Biochemist: The target is a putative snRNP Sm-like protein from Thermoprotei.

Target sequence: MSEMSKCLATLGATLQDSIGKRVLVKLRDGHEIRGVLKSFDQHVNLLLEDAEEVIDNNVLKRGTMIVRGENVLFISPT

Starting minibinder sequence: SRQEALEKFPSFMEELRRALKGDKDRLRFMIRLFRVEKALMRDPREALRLVRELLEDVAARKGEGSEAYKVVKRAYEAVKAVAQ

Structural biologist: All structures and outcomes here come from computation, not from experiment.

Biochemist: If R to P at position 28 goes into the binder, is the complex predicted to be more or less stable?

Structural biologist: Less stable. R28, in the binder's second helix, rests against the target's F74, whereas proline touches S76 instead. Proline may also strain the helix. The starting design remains the parent.

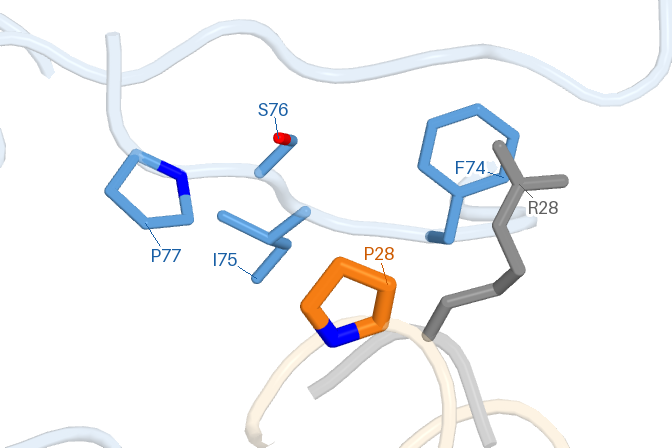
R to P at position 28 near target F74 and S76, with the old side chain gray, the new one orange and target residues blue. These views use one predicted model apiece and draw its polar contacts as dashes; the text counts only contacts that most of the models share.

Biochemist: What is the predicted net effect of F to L at position 34?

Structural biologist: No net effect, so F34 stays. This second-helix ring meets L8 and L11 on the target's helix, while leucine meets C7 and L8. Either hydrophobic side chain seems adequate.

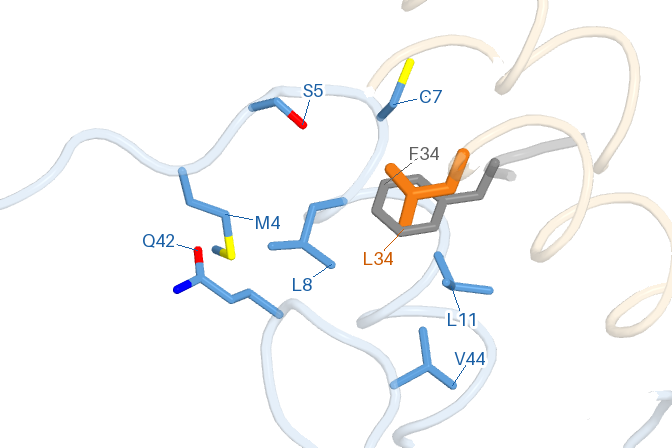
F to L at position 34, with target C7, L8 and L11.

Biochemist: Does predicted binding rise after R to E at position 26?

Structural biologist: No, it stays flat. In the second helix, R26 only grazes the target's T14. Glutamate sits more firmly against it, but the parent is retained.

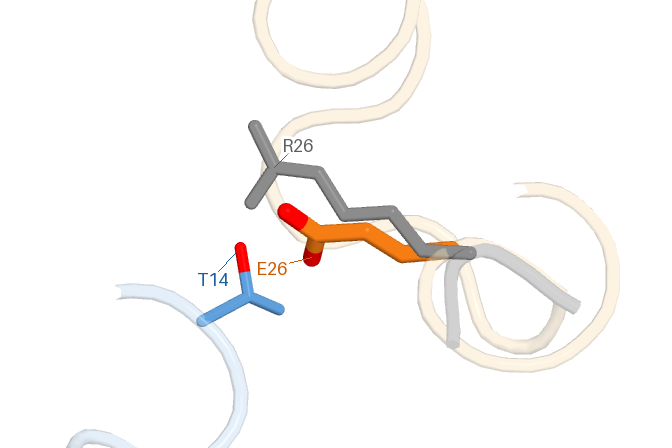
R to E at position 26, with target T14.

Biochemist: Is the binder improved by R to Y at position 28?

Structural biologist: It appears not; predicted binding worsens, and the mutation is dropped. Tyrosine leans on the target's F74 just as arginine does, so the contacts don't explain the decline.

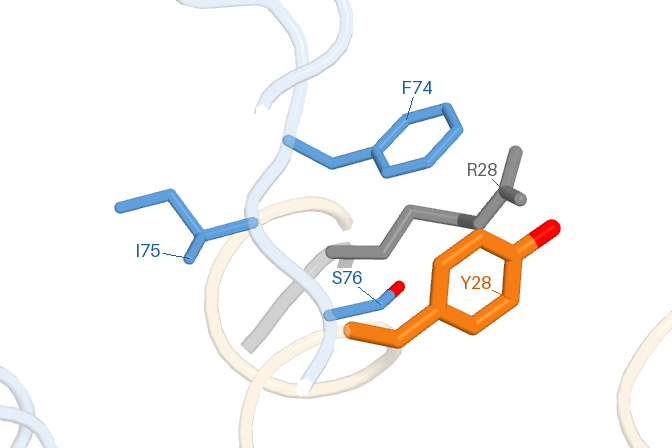
R to Y at position 28, with target F74, I75 and S76.

Biochemist: With M to I at position 30, is the modelled complex more or less stable?

Structural biologist: More stable, and this design becomes the parent. From the second helix, methionine touches the target's T10, L11 and T14; isoleucine keeps only L11 and T14. However, binder R17 gains a hydrogen bond to T14, and binder P10 and R26 settle against target C7 and T14, respectively. The shorter, branched side chain may let its neighbours fit better.

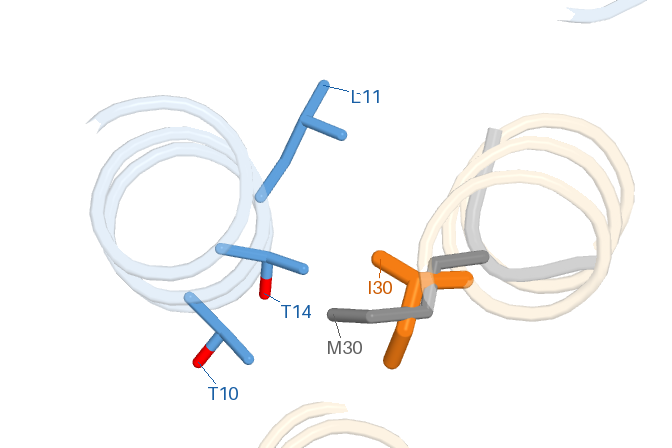
M to I at position 30, with target T10, L11 and T14.

Biochemist: What does R to M at position 17 do to predicted binding overall?

Structural biologist: It brings a large net loss, so R17 stays. This first-helix arginine lies along the target's T10 and A13 and hydrogen-bonds to T14. Methionine cannot donate that bond, which may matter, but the mutant has no reliably modelled placement, leaving the cause uncertain.

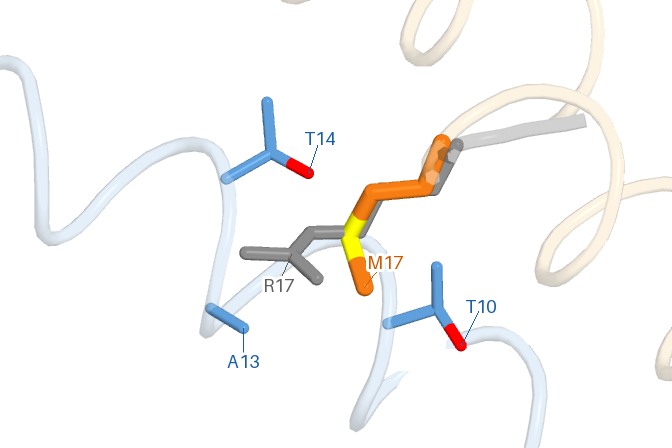
R to M at position 17, with target T10, A13 and T14.

Biochemist: Is binding expected to rise after I to W at position 31?

Structural biologist: Yes, it rises greatly, giving a new parent. In the second helix, I31 touches only the target's I75. Tryptophan reaches L11, L15, V44, L46, G69, V72, F74 and I75, and hydrogen-bonds to the V72 backbone. Its large ring apparently fills a hydrophobic pocket between the target's helix and strands while satisfying its own NH.

Nearby, binder R28 gains a backbone-to-backbone hydrogen bond with target I75, and binder R32 meets F74. Binder R35 loses its bond to the G69 backbone but contacts L73.

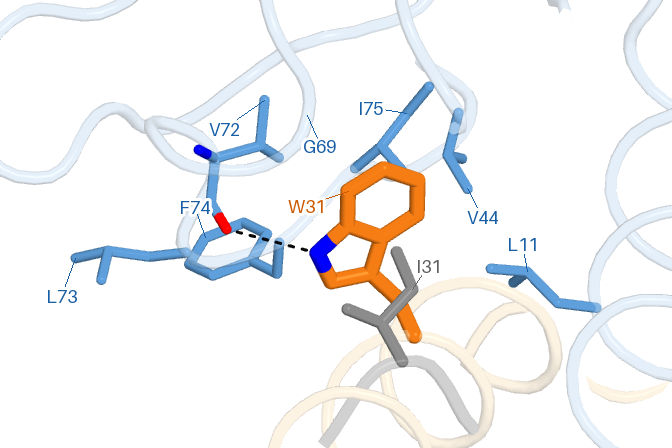
I to W at position 31, with target L11, V44, V72, F74 and I75.

Biochemist: Does E to F at position 37 improve the binder?

Structural biologist: It appears so in the prediction, and F37 joins the parent. Glutamate in this second-helix position touches the target's M4 and C7; phenylalanine covers both and adds E3. A ring probably suits those nonpolar side chains better, and it removes a negative charge near E3. Elsewhere, binder L27 gains target P77, while binder K38 leaves M4.

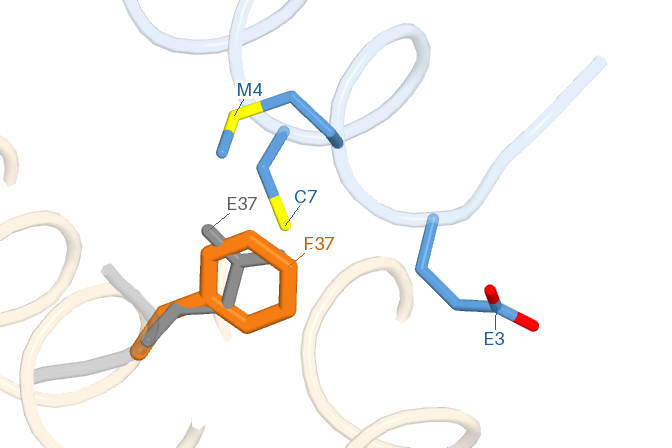
E to F at position 37, with target E3, M4 and C7.

Biochemist: Would R to L at position 28 make the computed complex more or less stable?

Structural biologist: About equally stable, so the parent stands. Leucine keeps the contact with target F74 and the backbone bond to I75, but loses S76. Binder K38 picks up a salt bridge with target E70, to no clear benefit.

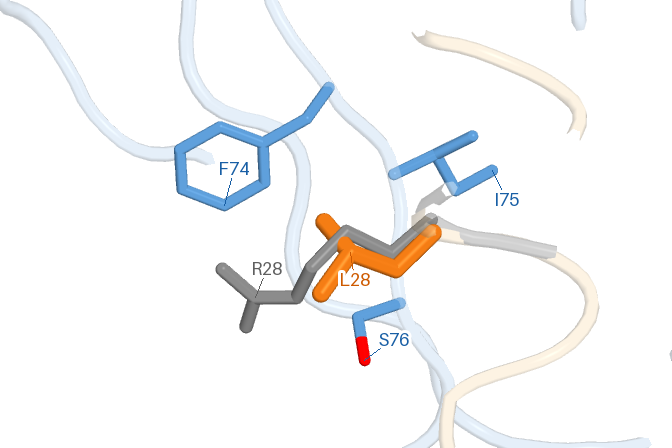
R to L at position 28, with target F74, I75 and S76.

Biochemist: What is the expected net effect of reverting I to M at position 30?

Structural biologist: None, and I30 stays. Methionine keeps target T14 but loses L11, which binder M13 now touches. Binder L27 and R28 lose target P77 and S76, respectively. Isoleucine's earlier advantage seems to depend on context, perhaps fading once W31 and F37 are present.

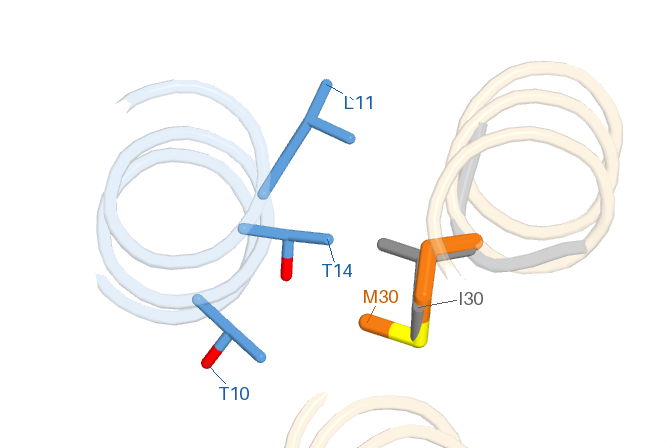
I to M at position 30, with target T10, L11 and T14.

Biochemist: Does modelled binding rise after R to M at position 32?

Structural biologist: No, it holds level, and R32 is kept. Both side chains reach from the second helix to the target's F74, suggesting that this contact needs no charge. Binder R28 slips off target S76.

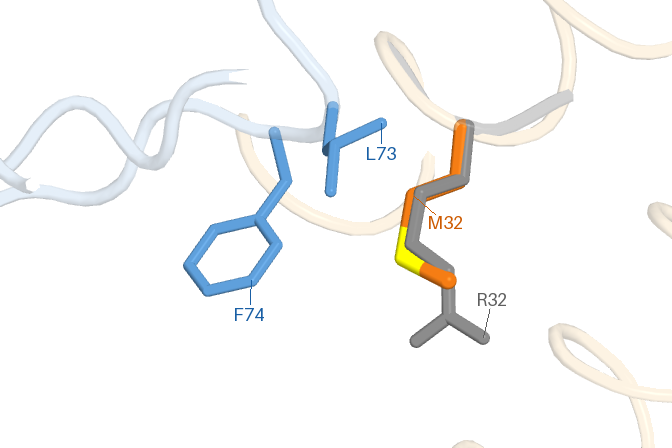
R to M at position 32, with target L73 and F74.

Biochemist: Is the binder improved by L to F at position 6?

Structural biologist: It appears not; predicted binding is unchanged, as is the parent. L6, in the first helix, hardly reaches the target's E3. Phenylalanine makes fuller contact, but binder M41 loses target M4.

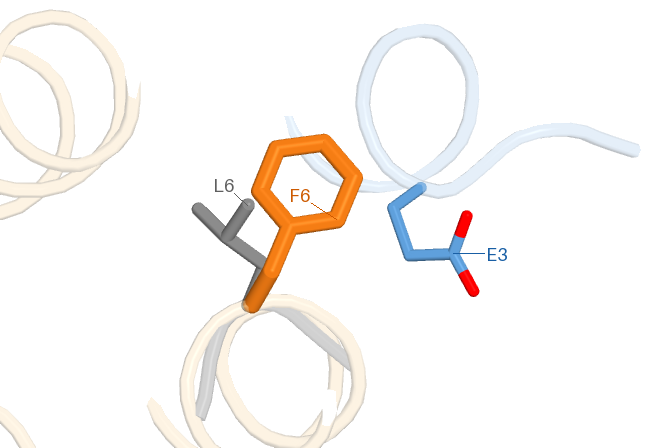
L to F at position 6, with target E3.

Biochemist: If R to E at position 28 goes in, is the predicted complex more or less stable?

Structural biologist: About equally stable, so R28 stays. Like leucine, glutamate loses target S76 but preserves the F74 contact and the backbone bond to I75. Charge seems unimportant here in this parent.

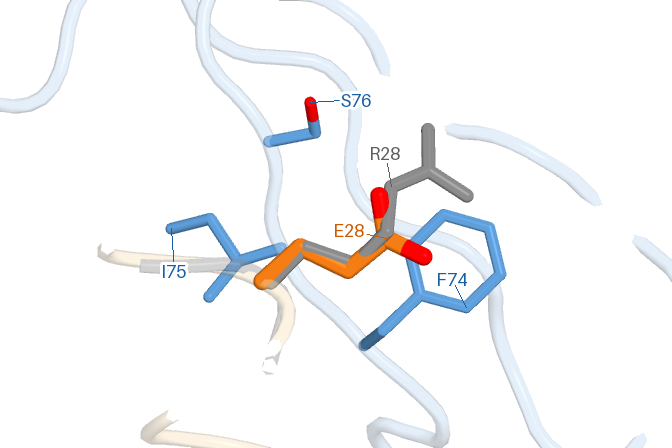
R to E at position 28, with target F74, I75 and S76.

Biochemist: What is the computed net effect of R to E at position 18?

Structural biologist: No net effect, and the parent carries on. Neither side chain at this first-helix position makes lasting contact with the target, which probably explains the indifference.

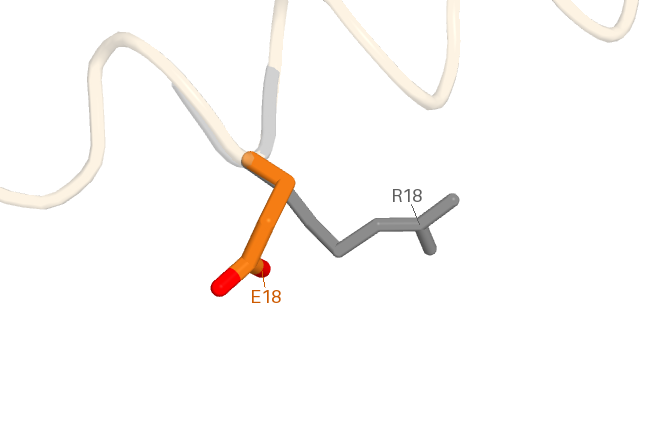
R to E at position 18, with no target residue close enough to draw.

Biochemist: Does predicted binding rise after E to A at position 14?

Structural biologist: No, it stays flat, and E14 remains. This first-helix glutamate rests on the target's T10, which alanine only brushes. That contact seems to contribute little.

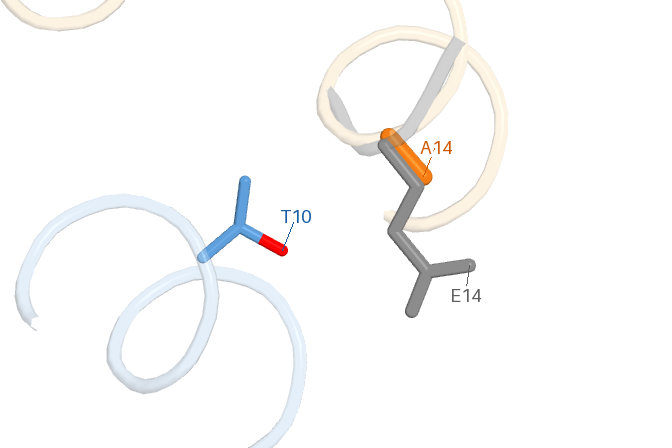
E to A at position 14, with target T10.

Biochemist: Does M to G at position 41 make a better binder?

Structural biologist: Apparently not; predicted binding is about the same, so M41 stays. Glycine gives up this second-helix residue's contact with target M4, and binder L27 and R28 lose target P77 and S76. These contacts look dispensable.

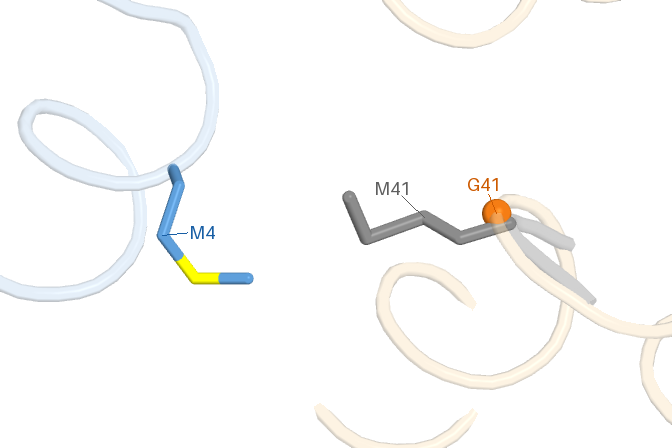
M to G at position 41, with target M4.

Biochemist: With W to K at position 31, is the modelled complex more or less stable?

Structural biologist: Far less stable, so W31 stays. Lysine hydrogen-bonds to the target's G69 and V72 backbone but loses all the ring's hydrophobic contacts. Polar bonds apparently cannot replace a filled pocket. Binder R17 still touches target T14 but loses its hydrogen bond there and its salt bridge with D17, while binder L27 loses target P77.

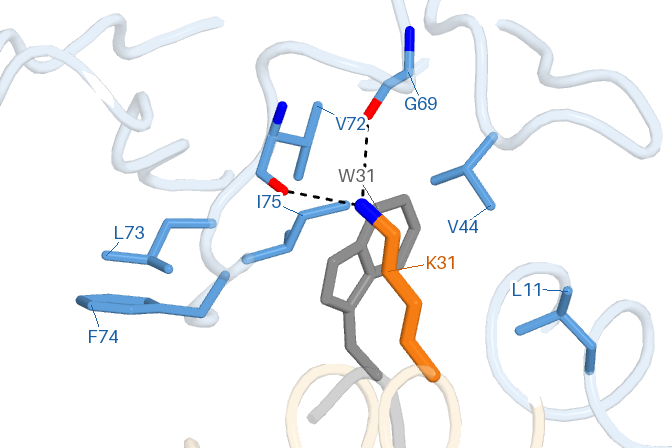
W to K at position 31, with target L11, V44, G69, V72 and I75.

Biochemist: Which design is best overall?

Structural biologist: The one carrying M to I at position 30, I to W at position 31 and E to F at position 37. It is predicted to bind far better than the start, with a confidently modelled interface.

Its sequence: SRQEALEKFPSFMEELRRALKGDKDRLRFIWRLFRVFKALMRDPREALRLVRELLEDVAARKGEGSEAYKVVKRAYEAVKAVAQ

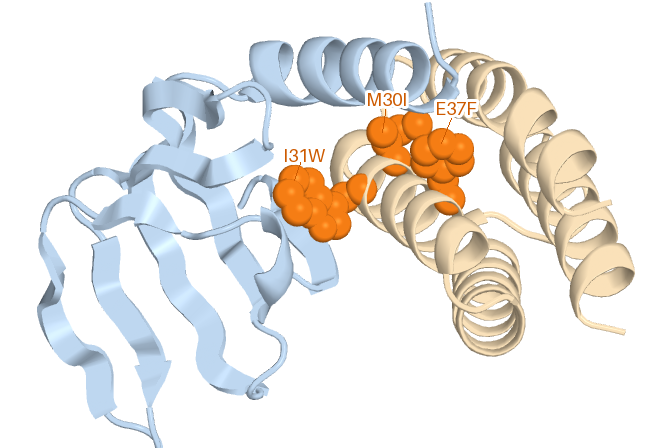
The whole final complex, with the target pale blue, the binder pale orange and side chains that differ from the start as orange spheres.

Biochemist: What does this target want from a binder?

Structural biologist: The predictions chiefly favor tryptophan at binder position 31, filling the hydrophobic pocket and bonding to the target's V72 backbone, and arginine at 17, pairing with target T14 and D17. Along the target's helix, they favor nonpolar side chains: phenylalanine at binder position 37, phenylalanine or leucine at 34, and isoleucine at 30, though methionine does as well in the final context.

Binder positions 6, 14, 18, 26, 32 and 41 tolerate the mutations tried, and 28 accepts leucine or glutamate. The predictions argue against lysine at 31, methionine at 17 and, at least in the starting design, proline or tyrosine at 28.